# Side-chain requirements at a loop-rich surface of a Clp ATP-binding subunit

A protein surface made largely of loops poses a mixed chemical problem. Exposed backbone groups give up their hydrogen bonds to water when a partner covers them, while the nonpolar side chains between them are best shielded from water. Such a site is examined here on the ATP-binding subunit of an ATP-dependent Clp protease from a Solirubrobacterales bacterium, using a 75-residue minibinder. All structures and binding changes come from a computational model that evaluates predicted interfaces, and none is measured.

Target sequence: MLPVSESARRALQDAEAEARSLHHSYVGTEHVLLGILREDEGRATGVLGPLGVSHAKVRSAIVGMMGVGIEAPQGELPLTAAAQNAVERAGREASVLGADEVGSEHILLALLRDPAGAASRIIRQLDVDPASIRPAIS

Starting binder: MSMSASEFIRRFRAYFGRRSDDPADRRKMDRILAELARQDLSLDELREKLRKGILQLENSPNAGFNAYRRAEREA

Structure prediction before any mutation:
Amino acid sequence: MLPVSESARRALQDAEAEARSLHHSYVGTEHVLLGILREDEGRATGVLGPLGVSHAKVRSAIVGMMGVGIEAPQGELPLTAAAQNAVERAGREASVLGADEVGSEHILLALLRDPAGAASRIIRQLDVDPASIRPAIS
Amino acid sequence: MSMSASEFIRRFRAYFGRRSDDPADRRKMDRILAELARQDLSLDELREKLRKGILQLENSPNAGFNAYRRAEREA
Repeated sequence: MLPVSESARRALQDAEAEARSLHHSYVGTEHVLLGILREDEGRATGVLGPLGVSHAKVRSAIVGMMGVGIEAPQGELPLTAAAQNAVERAGREASVLGADEVGSEHILLALLRDPAGAASRIIRQLDVDPASIRPAIS
Repeated sequence: MSMSASEFIRRFRAYFGRRSDDPADRRKMDRILAELARQDLSLDELREKLRKGILQLENSPNAGFNAYRRAEREA
């Protein structure tokens, strides 16, 4: 099992803060995407930024597509099934690319494996084809 | 007097139906609610299982938790 990079670890921690800021009672793939984009040093942000996928635009899309929660959540926020699966699969993305650790780019690729998932829908709403991201990383 | 699990399900279904427009998530939630309704659950057991069910939704978990909180408030 490959180790998780420091920037990827911070991105996952930031995902919960992002969900809480929206009063969401869960951490979904949309919040993991936000956490990734909050980490300036991650490889994923280096790929997404030039494509016009910014933290501000993604956050605005989440609010427009999913709304905000009606009150602040308490306690630790559980991952949705989709977010948990993506985090678990990020190791396979790293292995396929021959990486020696799991980086934010591998979490991003895992998020986008499901074309119907929230992260993929957000990327498309910003006029980016999610399928174009894997070649940009590899 | 506490609300029954079946009344909570009825209220949740009404609120979630107004808040989610994702057909796949609506079908998945309908299946979850039907399964929970067949179980002889206490309200506390229902609340826990329903929250876990909302986490299975791909695109509408916020709508699910908002509906849950509205059903809870009117209890």

In the starting model, L55 of the binder's helix 3 rests against target P78 and T80, and its backbone bonds to that of target A81. In the following loop, binder E58 lies near the like-charged target D114, and binder N59 meets target R121. Helix 4 runs along the target loops containing Y26 and I70. A script chooses the edits, all of them in the binder, and each mutant is compared with the current lead.

## The loop between helices 3 and 4

Following R to L at position 19 and N to F at position 59, the binder is predicted to bind more tightly. N59 hydrogen-bonds to target R121, whereas F59 gives up that bond, stays against R121 and also reaches target M65, M66 and A118. Methionines and an arginine make good neighbours for an aromatic ring. Position 19 has no lasting contact in either form, so F59 is the likelier source of the gain, although it is not tested alone. Both edits are carried forward.

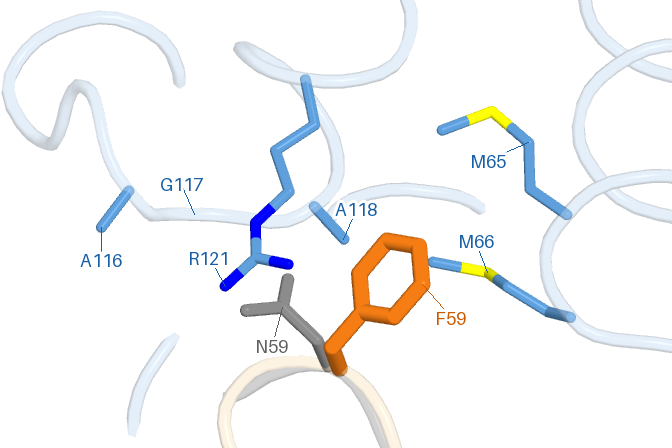
N to F at position 59 beside target M65, M66, A118 and R121, with the old side chain gray, the new one orange and the target's residues blue. The close-ups each come from a single predicted structure, whose polar contacts are dashed; the description keeps to bonds found in a majority of the models.

## Helices 3 and 4 along the target loops

According to the prediction, the mutant with P to L at position 61 and R to L at position 73 binds far worse than the current lead. In the lead, P61 touches target Y26 and T80, and R73 forms a salt bridge with target E71. The mutant cannot be placed reliably. Leucine may crowd the first site and cannot pair with a charge at the second.

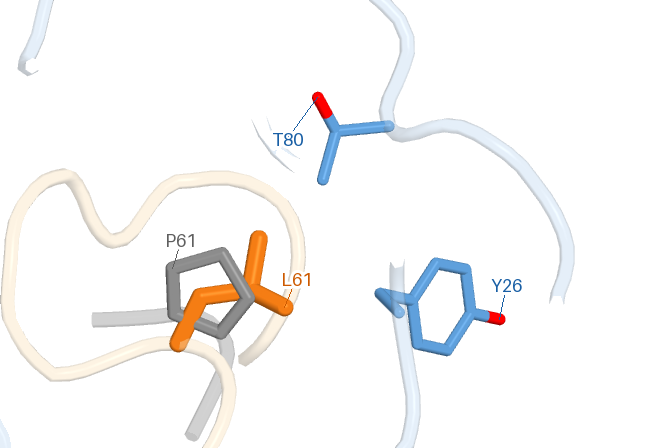
P to L at position 61, with target Y26 and T80.

For P to L at position 61 with N to G at position 66, the call is that predicted binding is sharply down. Again no dependable complex emerges. Besides the possible crowding at 61, glycine removes the amide through which N66 bonds to the backbone of target V68 and I70, and it tends to destabilize helices.

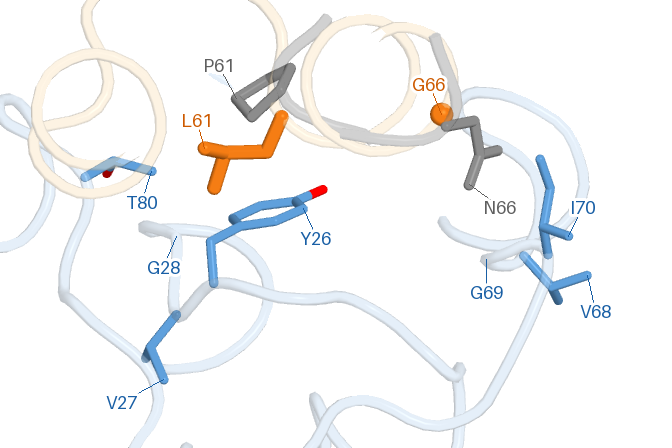
P to L at position 61 and N to G at position 66, laid onto the earlier pose near target Y26, T80, V68 and I70.

Introduced into the current lead, L to Y at position 55 and R to Q at position 73 produce a large loss in computed binding. The binding geometry becomes uncertain. Tyrosine may be too bulky for the place leucine occupies against target P78 and T80, and glutamine cannot keep the salt bridge to target E71.

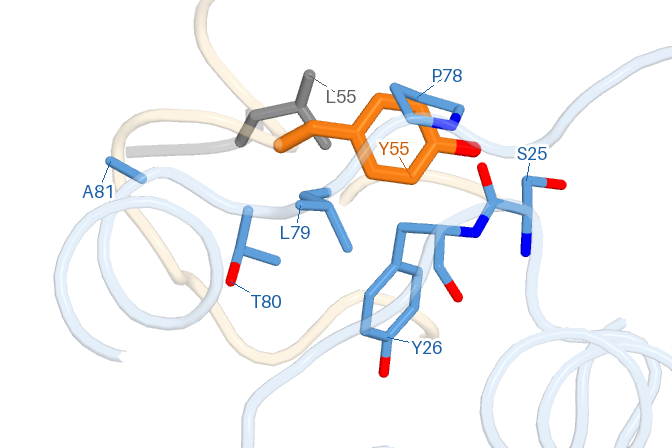
L to Y at position 55, laid onto the earlier pose beside target P78, T80 and A81.

Q to G at position 56 with R to G at position 70 seems to diminish predicted affinity greatly. The model finds no convincing arrangement, yet Q56 only grazes target A81 and R70 only brushes target I70. These contacts do not explain the loss; a glycine in each helix may instead weaken the fold.

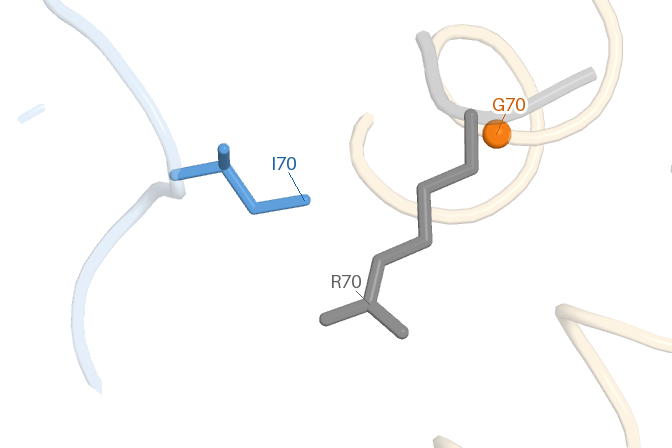
R to G at position 70, laid onto the earlier pose next to target I70.

After L to S at position 55 and F to E at position 65, the binder is expected to bind much less tightly. Its placement is unresolved. Serine offers little surface to target P78 and T80, while glutamate puts a charge where the F65 ring lies against target S25 and Y26. Either loss of nonpolar contact could be responsible.

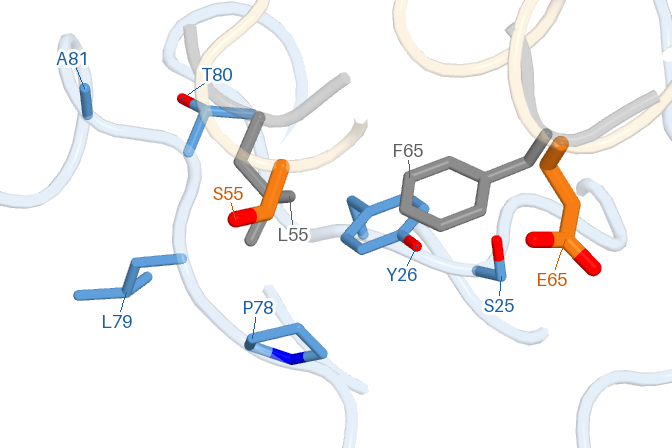
L to S at position 55 and F to E at position 65, with target S25, Y26, P78 and T80.

The prediction has the mutant with L to G at position 55 and R to Y at position 73 binding far worse than the current lead. No trustworthy structure results. Glycine could in principle keep the backbone bond to target A81, but it has no side chain to cover target P78 and T80. The charge pair with target E71 is also removed.

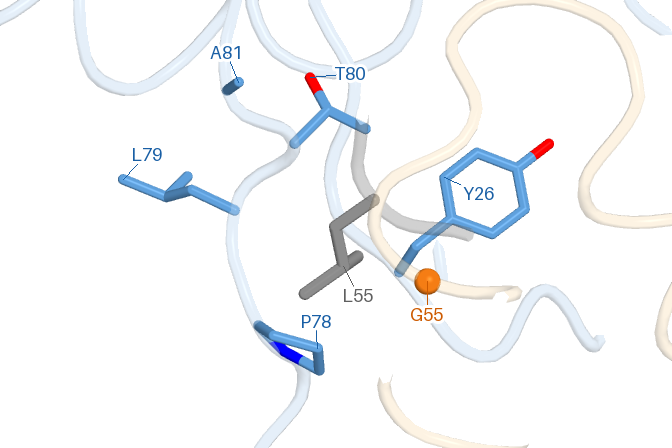
L to G at position 55, with target P78, T80 and A81.

## Position 62 and the adjoining loop

The call for N to Q at position 62 with R to Q at position 73 is that modelled binding is down. N62 lies against target H24 and Y26 and bonds to the backbone of target M66 and V68. Q62, one methylene longer, still touches H24 but bonds to the backbone of target S25 instead. Q73 loses hold of target E71. Binder N66 also loses its bonds to target V68 and I70, and binder R69 its bond to target S25, which suggests that the exact reach of the amide helps to align helix 4.

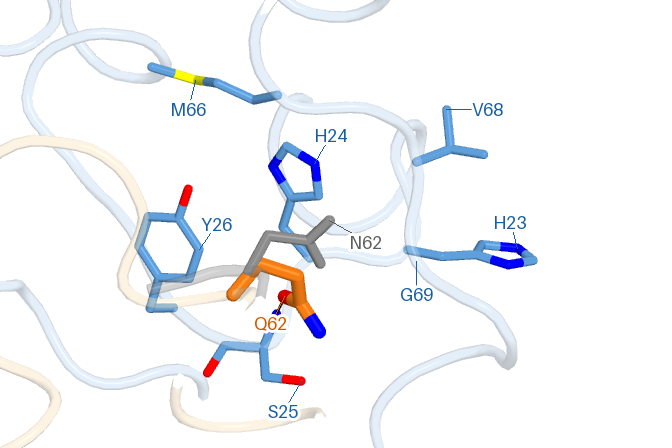
N to Q at position 62, with target H24, S25, Y26, M66 and V68.

Placed in the current lead, D to R at position 21 and S to A at position 60 produce essentially no net change in predicted binding. Position 21 has no persistent contact before or after. A60 gains a contact with target M66, and the backbone of binder N62 gains a bond to target Y26, but binder F59 loses target A118. These shifts may cancel, and neither edit is kept.

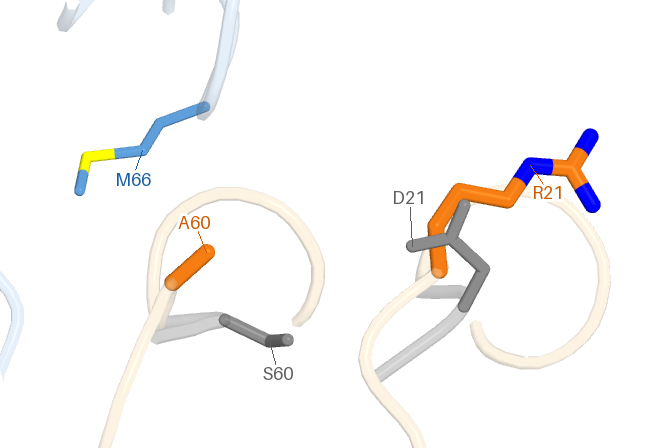
S to A at position 60 and D to R at position 21, with target M66.

N to M at position 62 with R to W at position 73 appears to weaken computed affinity severely. The mutant has no well-defined position on the target. Methionine cannot donate the hydrogen bonds that N62 gives to the backbone of target M66 and V68, and tryptophan cannot replace the salt bridge to target E71.

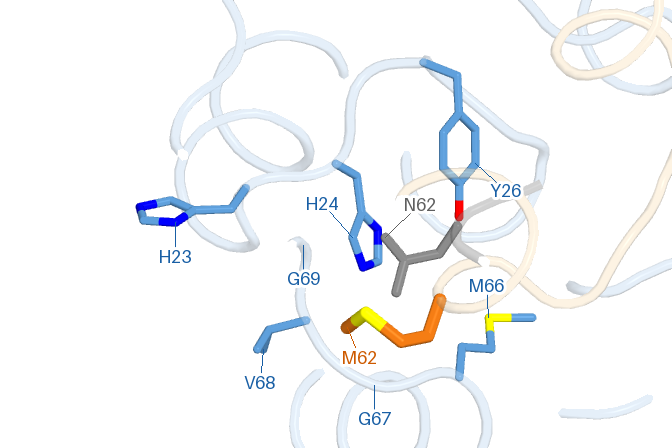
N to M at position 62, laid onto the earlier pose among target H24, Y26, M66 and V68.

With F to E at position 59 and N to Y at position 62, the binder is predicted to bind far less tightly. The model cannot settle on a complex. Glutamate might pair with target R121, but it is a poor partner for target M65, M66 and A118. Tyrosine, meanwhile, is probably too large to reproduce the backbone bonding of N62.

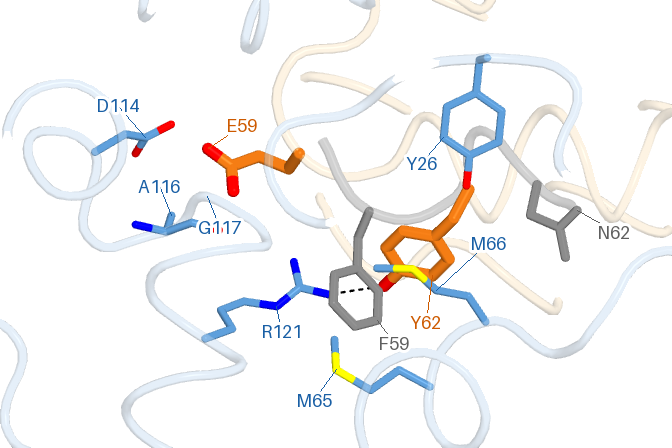
F to E at position 59 and N to Y at position 62, with target Y26, M65, M66 and R121.

## The length of helix 4 and the neighbouring helix

According to the model, the mutant with D to E at position 44 and R to Y at position 69 binds better than the current lead. R69 forms a salt bridge with target E71 and hydrogen-bonds to its backbone and to target S25. Y69 keeps the bond to S25 and lays its ring against target I70 and E71. Burying this surface plausibly outweighs an exposed ion pair, though the accompanying edit, which makes no regular target contact, may contribute indirectly. Both edits join the lead.

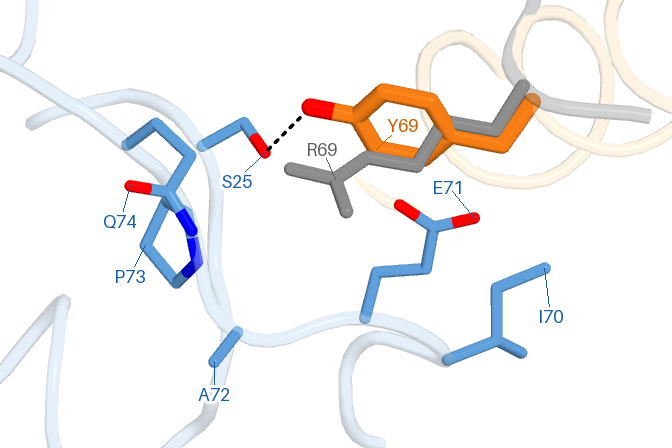
R to Y at position 69, with target S25, I70 and E71.

For L to F at position 55 with Q to K at position 56, the computed call is that binding is steeply down. No reliable placement is found. Q56 has only a glancing contact with target A81, so suspicion falls on position 55. Phenylalanine is nonpolar like leucine, but its rigid ring may not fit against target P78 and T80.

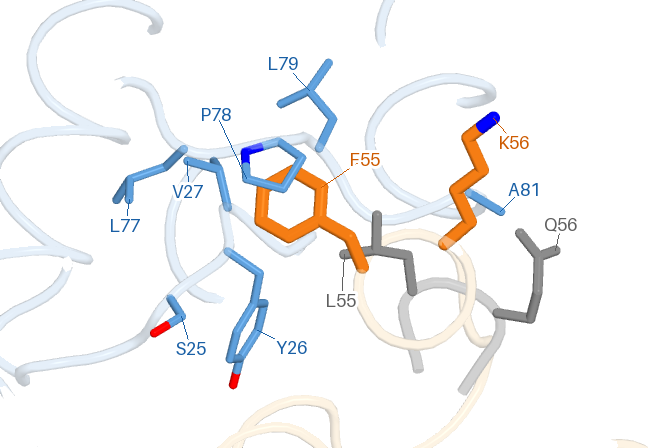
L to F at position 55 and Q to K at position 56, laid onto the earlier pose near target P78, L79 and A81.

Introduced into the current lead, P to G at position 61 and Y to L at position 68 produce a gain in predicted binding. The contacts do not account for it. P61 touches target Y26 and T80, whereas G61 only skims Y26; position 68 stays clear of the target, and binder Y69 loses its bond to target S25. Glycine may let the start of helix 4 settle more comfortably, which would fit the poor showing of leucine there, but the two edits are not separated. Both are retained.

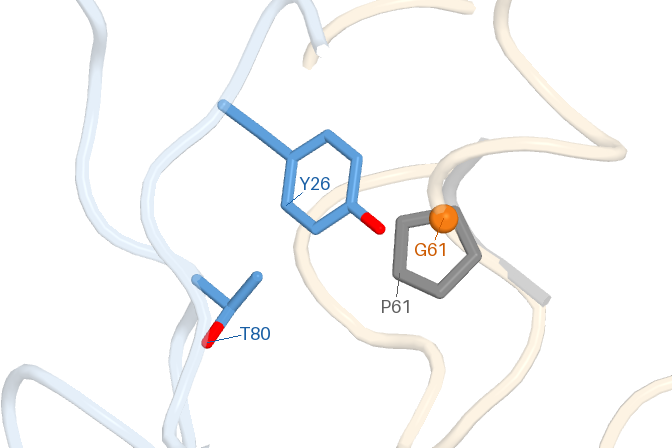
P to G at position 61, with target Y26 and T80.

## The hydrogen-bonding face and its nonpolar flanks

E to I at position 58 with N to S at position 62 seems to reduce modelled affinity drastically. The binding mode is left undetermined. Removing the acid near target D114 should relieve repulsion, but any such benefit is hidden. Serine is probably too short to bridge the backbone of target M66 and V68 as asparagine does.

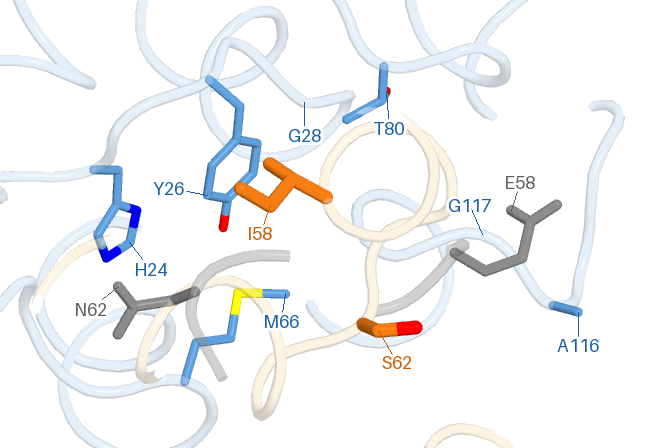
E to I at position 58 and N to S at position 62, laid onto the earlier pose near target H24, Y26, M66 and A116.

Following F to Y at position 59 and N to M at position 62, the binder is expected to bind much more weakly. Y59 keeps the same partners as phenylalanine. M62 touches target H24, Y26, M66, V68 and G69 and retains its backbone bond to Y26, but the side-chain bonds to M66 and V68 disappear. Binder N66 also loses its bonds to the target backbone, and binder R70 leaves target I70. Broader contact apparently cannot substitute for these hydrogen bonds.

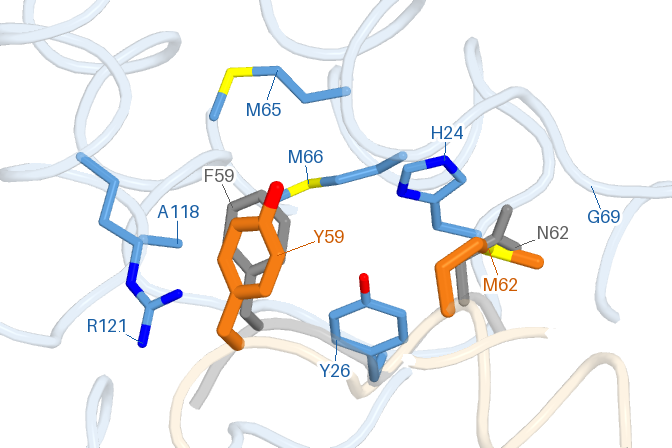
F to Y at position 59 and N to M at position 62, with target H24, Y26, M65, M66 and R121.

By the prediction, the mutant with N to D at position 66 and Y to D at position 69 binds worse than the current lead. D66 no longer bonds to the backbone of target V68 and I70 and scarcely reaches I70. D69 loses the contacts with target I70 and E71, while binder N62 parts from target Y26 and binder R70 from target I70. Aspartate has asparagine's shape without its hydrogen-bond donor, and the added negative charge may be repelled by target E71.

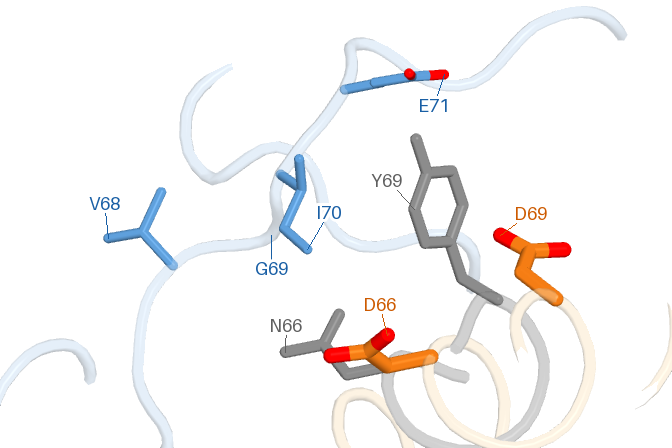
N to D at position 66 and Y to D at position 69, with target V68, I70 and E71.

The call for L to F at position 55 with Q to R at position 56 is that predicted binding is far down. As with the lysine version, the complex is poorly determined. This reinforces the suspicion that a ring fits badly against target P78 and T80, although both mutants also put a positive charge near target A81.

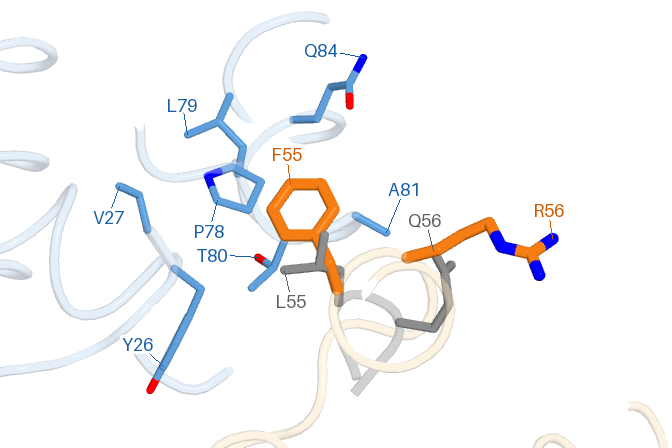
L to F at position 55 and Q to R at position 56, laid onto the earlier pose beside target P78, T80 and A81.

Made in the current lead, N to D at position 62 and F to M at position 65 produce a large loss in computed binding. No credible arrangement is obtained. A carboxylate cannot donate hydrogen bonds to the backbone carbonyls of target M66 and V68, and methionine lacks the flat face that F65 presents to target S25 and Y26.

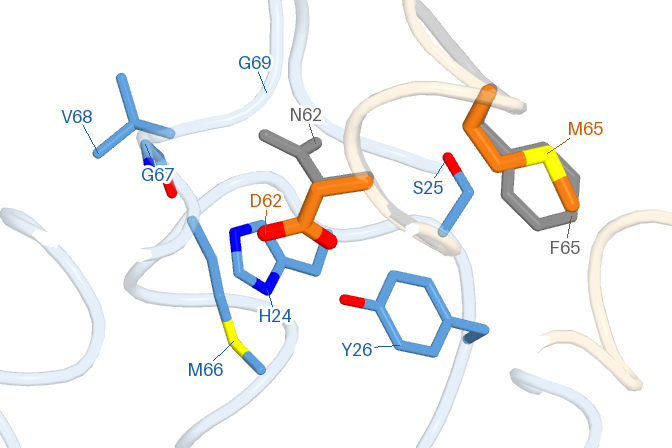
N to D at position 62 and F to M at position 65, laid onto the earlier pose among target S25, Y26, M66 and V68.

## The interface as a whole

The best design carries L19, E44, F59, G61, L68 and Y69. It is predicted to bind far better than the starting binder, and its interface is modelled with confidence. That model also shows a salt bridge between the unedited binder D22 and target R121.

Final binder: MSMSASEFIRRFRAYFGRLSDDPADRRKMDRILAELARQDLSLEELREKLRKGILQLEFSGNAGFNALYRAEREA

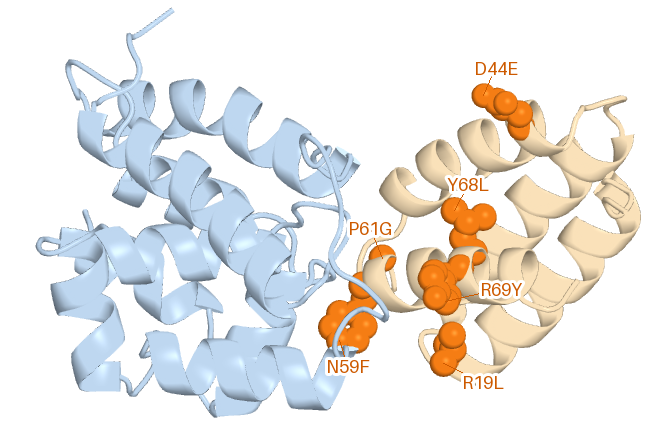
The final complex, with the target pale blue, the binder pale orange and the side chains that differ from the start as orange spheres.

The predictions favor a binder with a polar centre and well-fitted nonpolar flanks. At the centre, asparagines at binder positions 62 and 66 bond to the backbone of the target loop from M66 to I70. On the flanks, the preferred residues are leucine at 55 against target P78 and T80, phenylalanine at 59 against target M65, M66, A118 and R121, phenylalanine at 65 against target S25 and Y26, and tyrosine at 69 against target I70 and E71. Position 61 appears to suit a compact residue.

The predictions disfavor rings or very small residues at 55, every replacement tried at 62, acids at 59, 65, 66 or 69, and glycine at helical positions 56, 66 and 70. Every mutant lacking R73 also fares worse, although its salt bridge is not among the final model's contacts. Because the edits come in pairs, these preferences remain inferences, best supported at positions 55 and 62, where many different side chains are examined.